# A nanobody against inosine-5'-monophosphate dehydrogenase

The target was inosine-5'-monophosphate dehydrogenase from Sulfuracidifex, possibly just one domain of it: MDQHYISRKVIVAKPSDLLVDSAKDMSLLNISALAVVDEKGRMIGILTERDITRAAADGNLNSTVADYMTKDVIGIDASADLQDAARLMIDKGIRHLPVTDKGKVVGIISIRDIAKAIIQI

The starting nanobody was: QVQLQESGGGLVQPGGSLRLSCAASGSISSFNFMGWYRQAPGKQRELVAAILSDGRTQYADSVKGRFTISRDNAKNTVYLQMNSLKPEDTAVYYCTANGVDASGKYWGQGTQVTVSS

This is the structural model for those sequences.
Amino acid sequence: MDQHYISRKVIVAKPSDLLVDSAKDMSLLNISALAVVDEKGRMIGILTERDITRAAADGNLNSTVADYMTKDVIGIDASADLQDAARLMIDKGIRHLPVTDKGKVVGIISIRDIAKAIIQI
Amino acid sequence: QVQLQESGGGLVQPGGSLRLSCAASGSISSFNFMGWYRQAPGKQRELVAAILSDGRTQYADSVKGRFTISRDNAKNTVYLQMNSLKPEDTAVYYCTANGVDASGKYWGQGTQVTVSS
Repeated sequence: MDQHYISRKVIVAKPSDLLVDSAKDMSLLNISALAVVDEKGRMIGILTERDITRAAADGNLNSTVADYMTKDVIGIDASADLQDAARLMIDKGIRHLPVTDKGKVVGIISIRDIAKAIIQI
Repeated sequence: QVQLQESGGGLVQPGGSLRLSCAASGSISSFNFMGWYRQAPGKQRELVAAILSDGRTQYADSVKGRFTISRDNAKNTVYLQMNSLKPEDTAVYYCTANGVDASGKYWGQGTQVTVSS
């Protein structure tokens, strides 16, 4: 499958960032997920709008990205096709996948990105 | 790895204009987003303008229509044109760059903008 249907748009957060600040960035930039990286730029987690919602429900928006990020990051290689990405999302019950190339995160693809690629808009 | 250097801050009268510059030590075309945020004393930081890798721009409501973000990839520089400045725009302005190809999230040291009535 040609990878040009896989969206490459990664905005990063640090684990020490405040959730409230990450939520403001996601809102202004109109994005639903952030890649959480360490000092060497390696992806160590993902933070989504769902995680912000969980923190709001807990009353913990003044805590850090590290406290609410998903640490068991499930990614997919940039060479994978849309069917592989969709299957992995369904199998794991997730709506966002980090996309990797040569061990580095180059994007995050969402279920919405896959839907747009299928209908070709 | 990547260093960001802001310039162009200063003291200006209400209604005046300033142009901030952010020079990067490397190519800015690899960042998915570059932008400006500001922090006034005792306040939380606020992202006020952003330019994405596809050229789209986003602005906070408080500055929309008055501020314009742009970039010059050949000079590895992002600009913030600030017009019709108000005392509430007084803050330290920080350039930020964010992107996977650059392996992280970077900030500059900040430049002071003071709008005195």

Let's look at the site, numbering each chain sequentially, without any antibody scheme. The target offered a loop running through Lys9, Val10, Ile11 and Val12, beside a helix carrying Asp21, Lys24, Asp25, Leu28 and Leu29. The nanobody met the loop with CDR1 and CDR3, and the helix largely with its framework. All the structures here were modeled, so every effect on binding is a prediction and none was measured.

## The CDR1 and CDR3 contacts

The first step was N32Q/F33I, in CDR1. The binder's Asn32 had rested on the target's Val10 and hydrogen-bonded to its backbone, while Phe33 lay against the target's Ile11 and Leu29. The calculation disfavored the pair. The variant could not be placed reliably, so there were no new contacts to explain why.

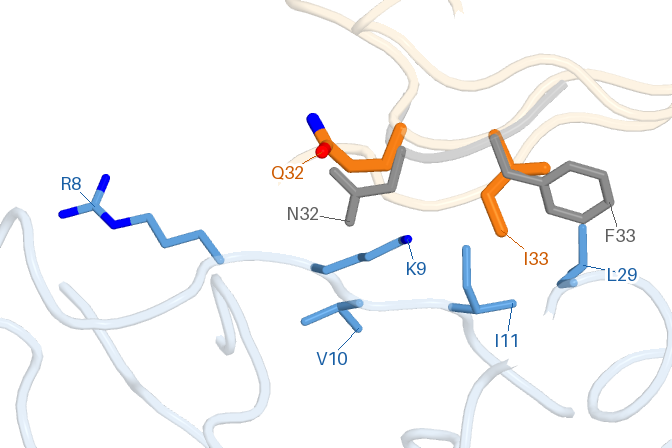
N32Q/F33I laid onto the earlier pose near target Val10, Ile11 and Leu29, with old side chains gray, new ones orange and target residues blue. Each close-up shows one of several predicted models, with close polar atoms joined by dashes; the text follows the consensus of the predictions, so the two can differ.

Next came N32S/Q58K, replacing that same asparagine and a CDR2 glutamine that grazed the target's Leu28. This variant was expected to be a stronger binder, and it became the best design so far. Ser32 kept the bond to the Val10 backbone and settled against target Lys9, while Lys58 brushed target Leu28, Leu29 and Asn30. A compact polar residue may suit position 32, though either mutation could have supplied the gain.

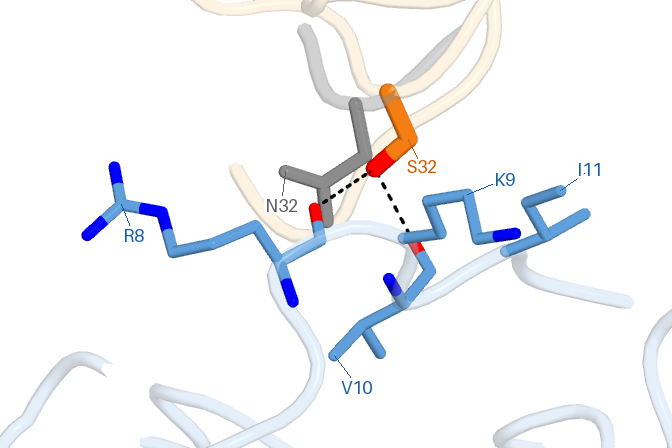
N32S beside target Lys9, Val10 and Ile11.

In CDR3, G99H/V100I enlarged two residues facing the target's Val10 and Val12, which the glycine had skimmed and the valine had pressed against. The pair was disfavored by the calculation. Ile100 additionally reached target Val105, and the binder's Lys105 gained a salt bridge to target Asp25, so the contacts did not account for the setback.

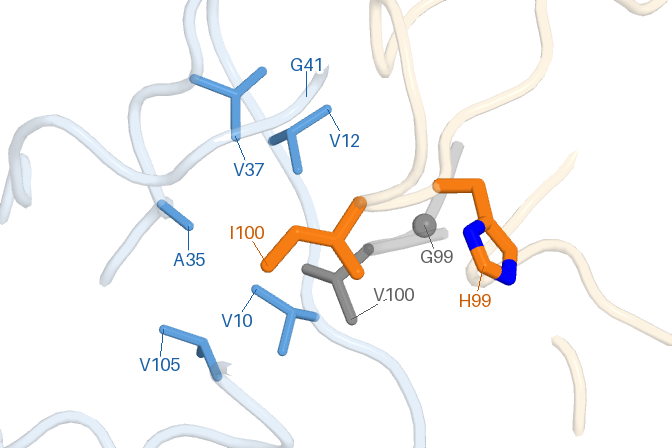
G99H/V100I near target Val10, Val12 and Val105.

Then N98D put a charge on a residue that sat against target Ile11 and hydrogen-bonded to the Val12 backbone. The prediction was for a much weaker binder. Asp98 still made that bond, but the salt bridge from binder Lys105 to target Asp17 disappeared. A carboxylate was probably costly to strip of water among these hydrophobic side chains.

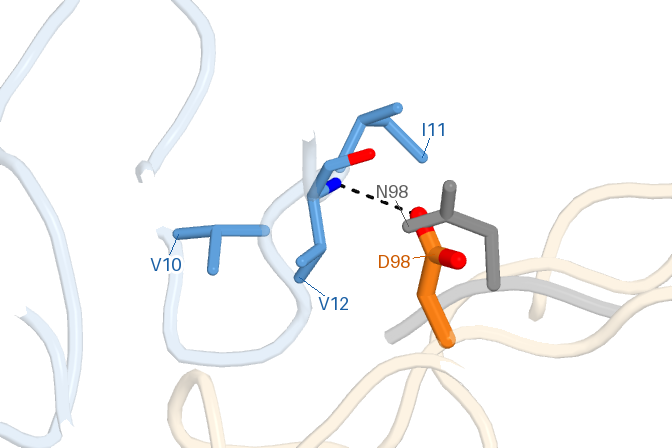
N98D with target Val10, Ile11 and Val12.

## Binder position 33 and the surrounding loops

F33Y/S103G changed the ring lying on target Ile11 and Leu29, along with a CDR3 serine whose backbone bonded to target Lys14. The calculation favored it, and both mutations were carried forward. Tyr33 preserved the hydrophobic contacts and added a hydrogen bond to target Asp25, while Gly103 only grazed target Gly41. Tyrosine seemed well matched to a greasy patch with an acid at its edge, though this step could not separate the mutations.

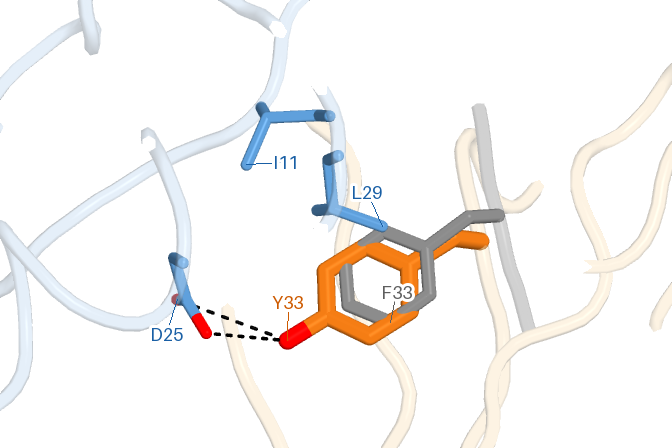
F33Y among target Ile11, Asp25 and Leu29.

Y33L then changed that tyrosine alone, with its contacts to target Ile11, Leu29 and Asp25. Leucine was expected to give a weaker binder. It still covered Ile11 and Leu29, but the Asp25 bond was gone, as was a backbone bond from binder Arg45 to target Lys24. Hydrophobic contact alone apparently could not replace the ring and its hydroxyl.

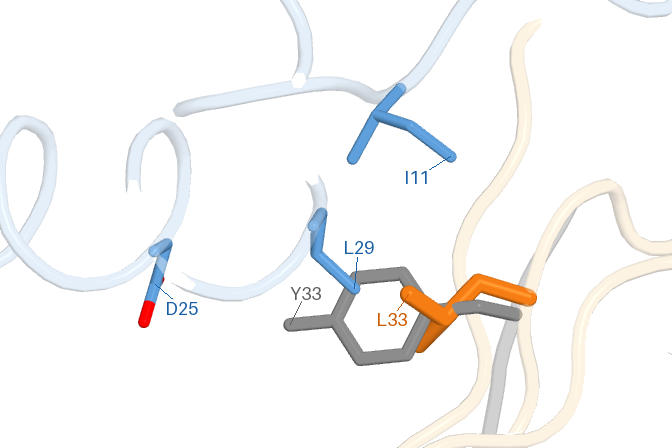
Y33L facing target Ile11, Asp25 and Leu29.

The following step, Y33I/V100M, replaced the same tyrosine and the valine that lay on target Val10, bonded to it backbone to backbone. The calculation disfavored this combination. Met100 kept those contacts and stretched to target Val12, Met43 and Val105, but Ile33 lost the Asp25 bond just as leucine had. That loss may have outweighed anything methionine offered.

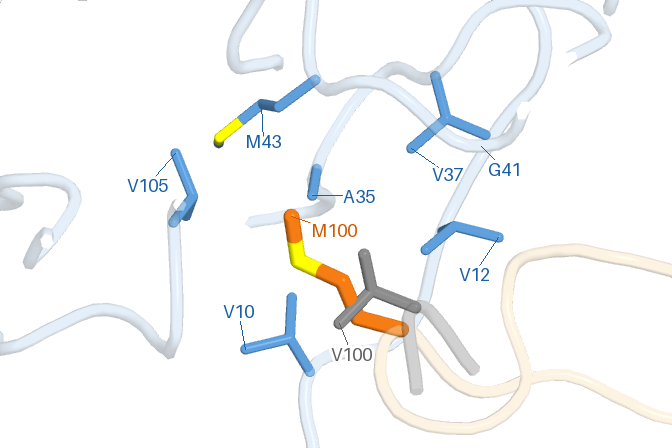
V100M near target Val10, Val12, Met43 and Val105.

Over in CDR2, R56G removed an arginine that had no lasting contact with the target in the best design so far. Predicted binding was essentially unchanged, and the arginine stayed. Glycine made no lasting contact either, suggesting that this side chain contributed little.

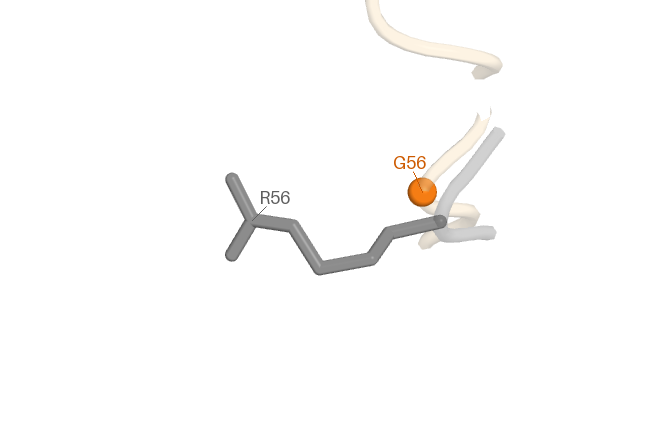
R56G, with no target residue close enough to draw.

S29A/Y33H combined a change to a CDR1 serine, whose backbone bonded to target Lys9, with another replacement of the tyrosine bonded to Asp25. It was strongly disfavored by the calculation. Ala29 lost steady contact, and His33 stayed on target Ile11 and Leu29 without bonding to Asp25. Histidine may have been too short, but the binder's Arg45 and Lys58 also lost contacts, and neither mutation could be blamed alone.

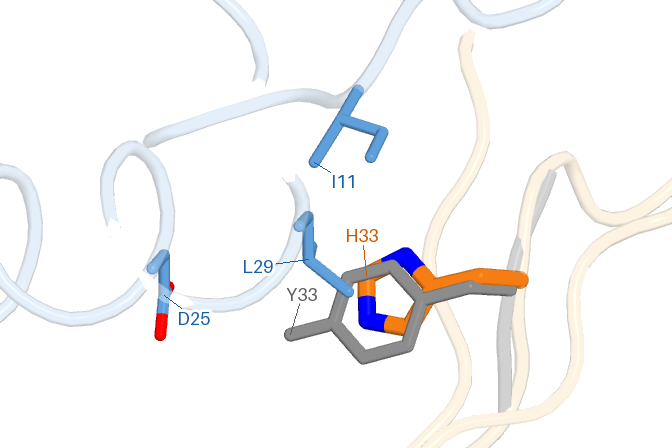
Y33H beside target Ile11, Asp25 and Leu29.

## The tip of CDR3 and the rim of the site

D101P/G103S altered two residues at the margin, where the aspartate had skimmed target Lys9 and the glycine target Gly41. The variant was expected to be a weaker binder. Pro101 lightly touched target Gly41 and Val105, and Ser103 held no steady contact. These small shifts explained little, although both mutations might have restricted how the loop could bend.

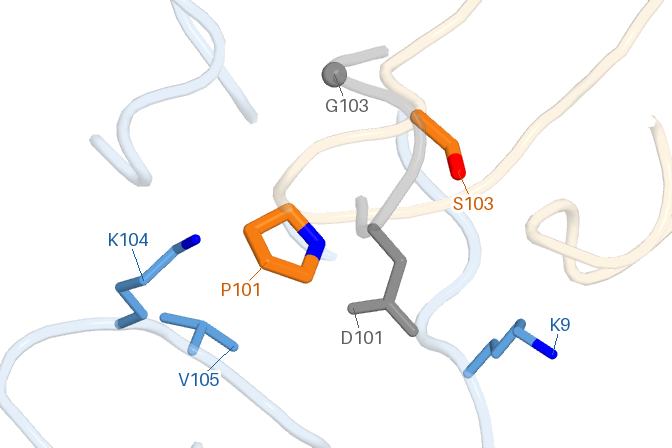
D101P/G103S near target Lys9, Lys104 and Val105.

S53D/G103D introduced acids in place of a CDR2 serine resting on target Lys9 and that same glycine by Gly41. The calculation disfavored them. Asp53 stayed against Lys9, and Asp103 brushed a stretch including target Lys14, Glu39 and Lys40, but neither formed a salt bridge. Binder Tyr33 also lost its Asp25 bond and Asn98 its packing on Val12, so the charges may have unsettled the fit without finding partners.

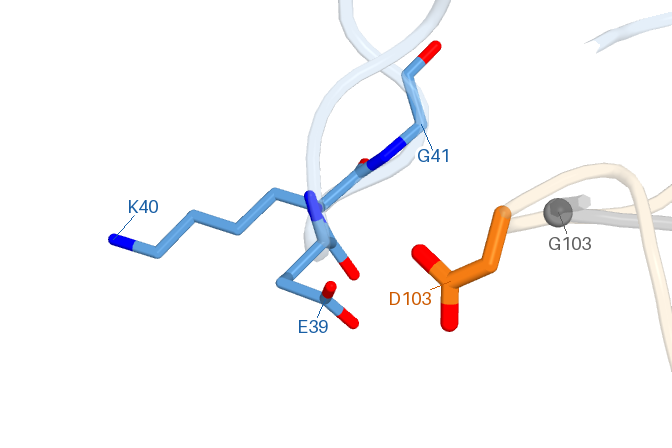
G103D near target Glu39, Lys40 and Gly41.

With A102I, a larger hydrophobic residue replaced an alanine that had no consistent target contact. This was expected to be a stronger binder, and it took over as the best design so far. Ile102 itself merely grazed target Glu39. Elsewhere, binder Ser32 gained contact with Ile11, and framework Tyr37 met target Lys24 and bonded to the Asp21 backbone, while the Val100 contact with Val10 and the salt bridge to Asp17 were lost. The benefit was probably indirect, through a reseating of the nanobody.

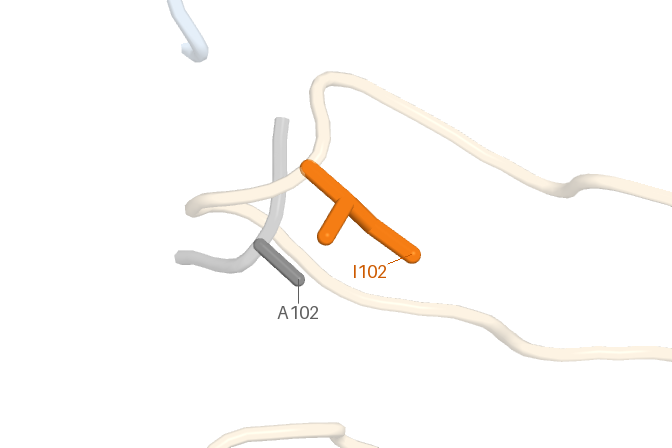
A102I, with the old binder laid onto the new pose and no target residue close enough to draw.

## Along the target's loop and helix

Back in CDR1, S32V replaced the serine that lay against target Lys9 and Ile11 and bonded to the Val10 backbone. The calculation came out heavily against it. Valine kept the packing but had no hydroxyl for the bond, and the binder's Tyr33 and Tyr37 lost their bonds to Asp25 and the Asp21 backbone, respectively. That hydroxyl likely helped to align the wider interface.

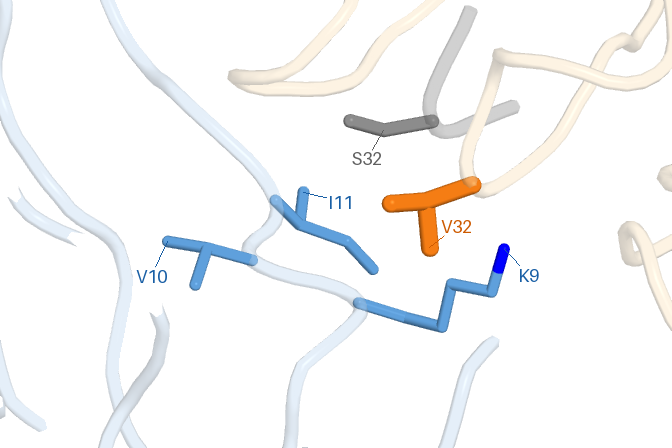
S32V against target Lys9, Val10 and Ile11.

Nearby, S29D changed a serine that by then only skimmed target Lys9. The calculation was about neutral, and the mutation was not kept. Aspartate touched the lysine just as lightly and formed no salt bridge, so the position was probably too peripheral for its charge to matter.

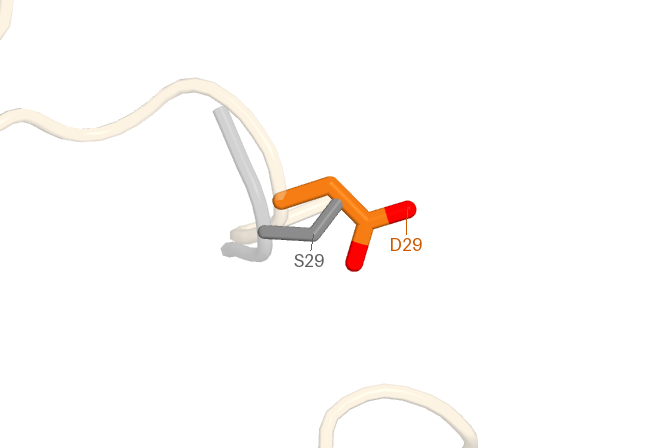
S29D, with no target residue near enough to be shown.

Y59F/G104Y changed a CDR2 tyrosine that grazed target Leu28 and a CDR3 glycine lying lightly against target Val12, Lys14 and Val37. A far weaker binder was predicted. Phe59 still grazed Leu28 and Tyr104 brushed target Val12 and Lys40, while binder Tyr33 came off Asp25 and Tyr37 lost its bond to the Asp21 backbone. Bulk at 104 was a plausible cause, though the pair left that unproven.

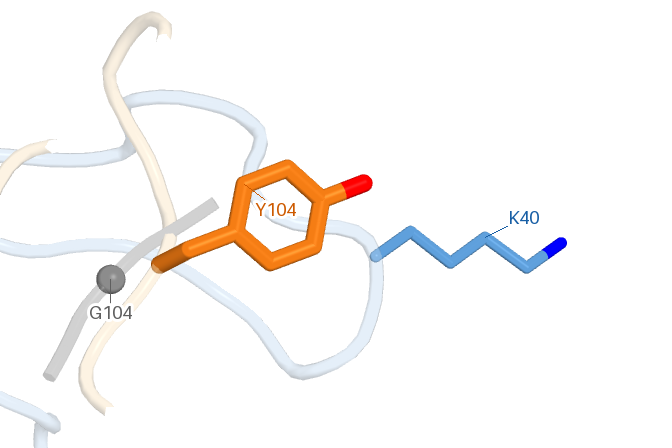
G104Y near target Lys40, with the old binder laid onto the new pose.

G104A added just a methyl group to that glycine beside target Val12, Lys14 and Val37. It was strongly disfavored by the calculation. Ala104 only skimmed Val12. The salt bridge to target Asp17 returned, but binder Ser32 lost Ile11 and Tyr33 lost Asp25. With alanine and tyrosine both faring poorly, the loop probably needed glycine's small size or its backbone freedom.

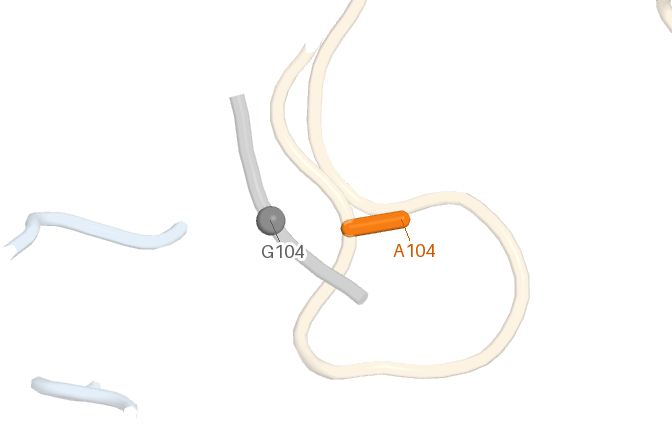
G104A, showing the old binder laid onto the new pose, with no target residue close enough to draw.

V100S put a small polar residue where the binder's valine now lay against target Gly41 and Val105. The result was expected to be a weaker binder. Serine made only glancing contact with target Val10, Val12 and Val105, and the binder's Tyr37 and Trp107 lost packing on the helix. It presumably left this hydrophobic patch poorly filled.

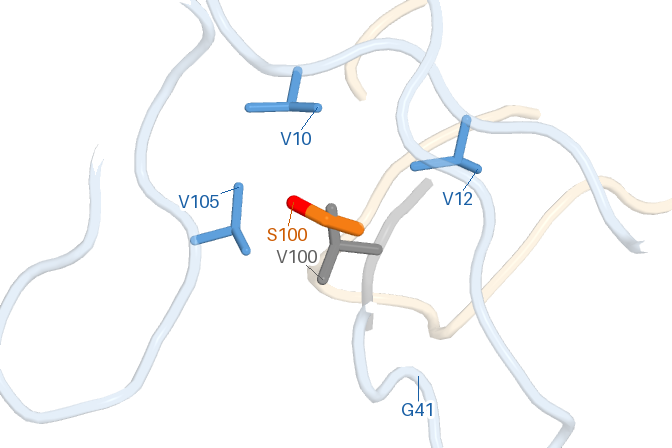
V100S among target Val10, Val12, Gly41 and Val105.

Y33D/K58L replaced the tyrosine spanning target Ile11, Asp25 and Leu29, together with the lysine lying on target Leu28 and Leu29. The calculation disfavored it by a wide margin, and no dependable pose emerged. An aspartate facing hydrophobic residues and another acid would be a poor match, but that was an inference from chemistry, and the leucine's part was unknown.

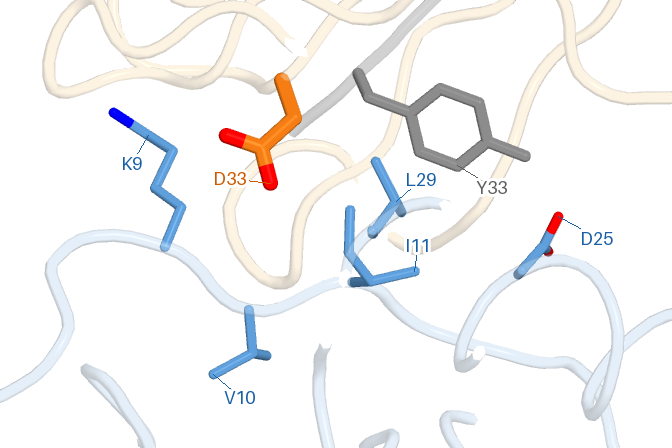
Y33D with target Ile11, Asp25 and Leu29.

## What this target wants

The best design overall carried N32S/F33Y/Q58K/A102I/S103G. It had a confidently modeled interface and was expected to be a much stronger binder than the starting nanobody.

Its sequence was: QVQLQESGGGLVQPGGSLRLSCAASGSISSFSYMGWYRQAPGKQRELVAAILSDGRTKYADSVKGRFTISRDNAKNTVYLQMNSLKPEDTAVYYCTANGVDIGGKYWGQGTQVTVSS

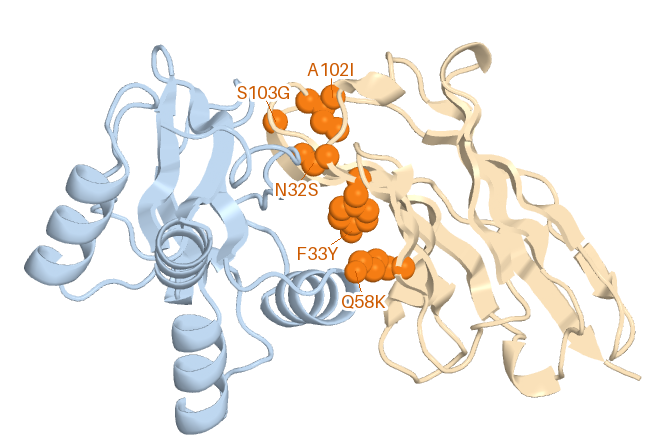
The whole final complex, with the target pale blue, the binder pale orange and side chains that differ from the start as orange spheres.

Along the target's loop, the predictions favored neutral polar side chains that could bond to the backbone: binder Ser32 for Val10, and Asn98 for Val12. At binder position 33 they favored tyrosine, covering target Ile11 and Leu29 while bonding to Asp25. On the helix, binder Tyr37, Arg45 and Lys105 supplied partners for the acids Asp21 and Asp25, while Leu47 and Lys58 covered the exposed leucine patch, though none of these was changed alone.

In the binder's CDR3, the predictions favored hydrophobic valine over serine at 100, isoleucine over alanine at 102, and glycine at 104. Larger residues at 100 brought no gain in the pairs tried. Binder positions 29 and 56 appeared tolerant. The changes to avoid, by these calculations, were losing the hydrogen bond at 32 or 33, placing an acid at 98, and adding even a methyl group at 104.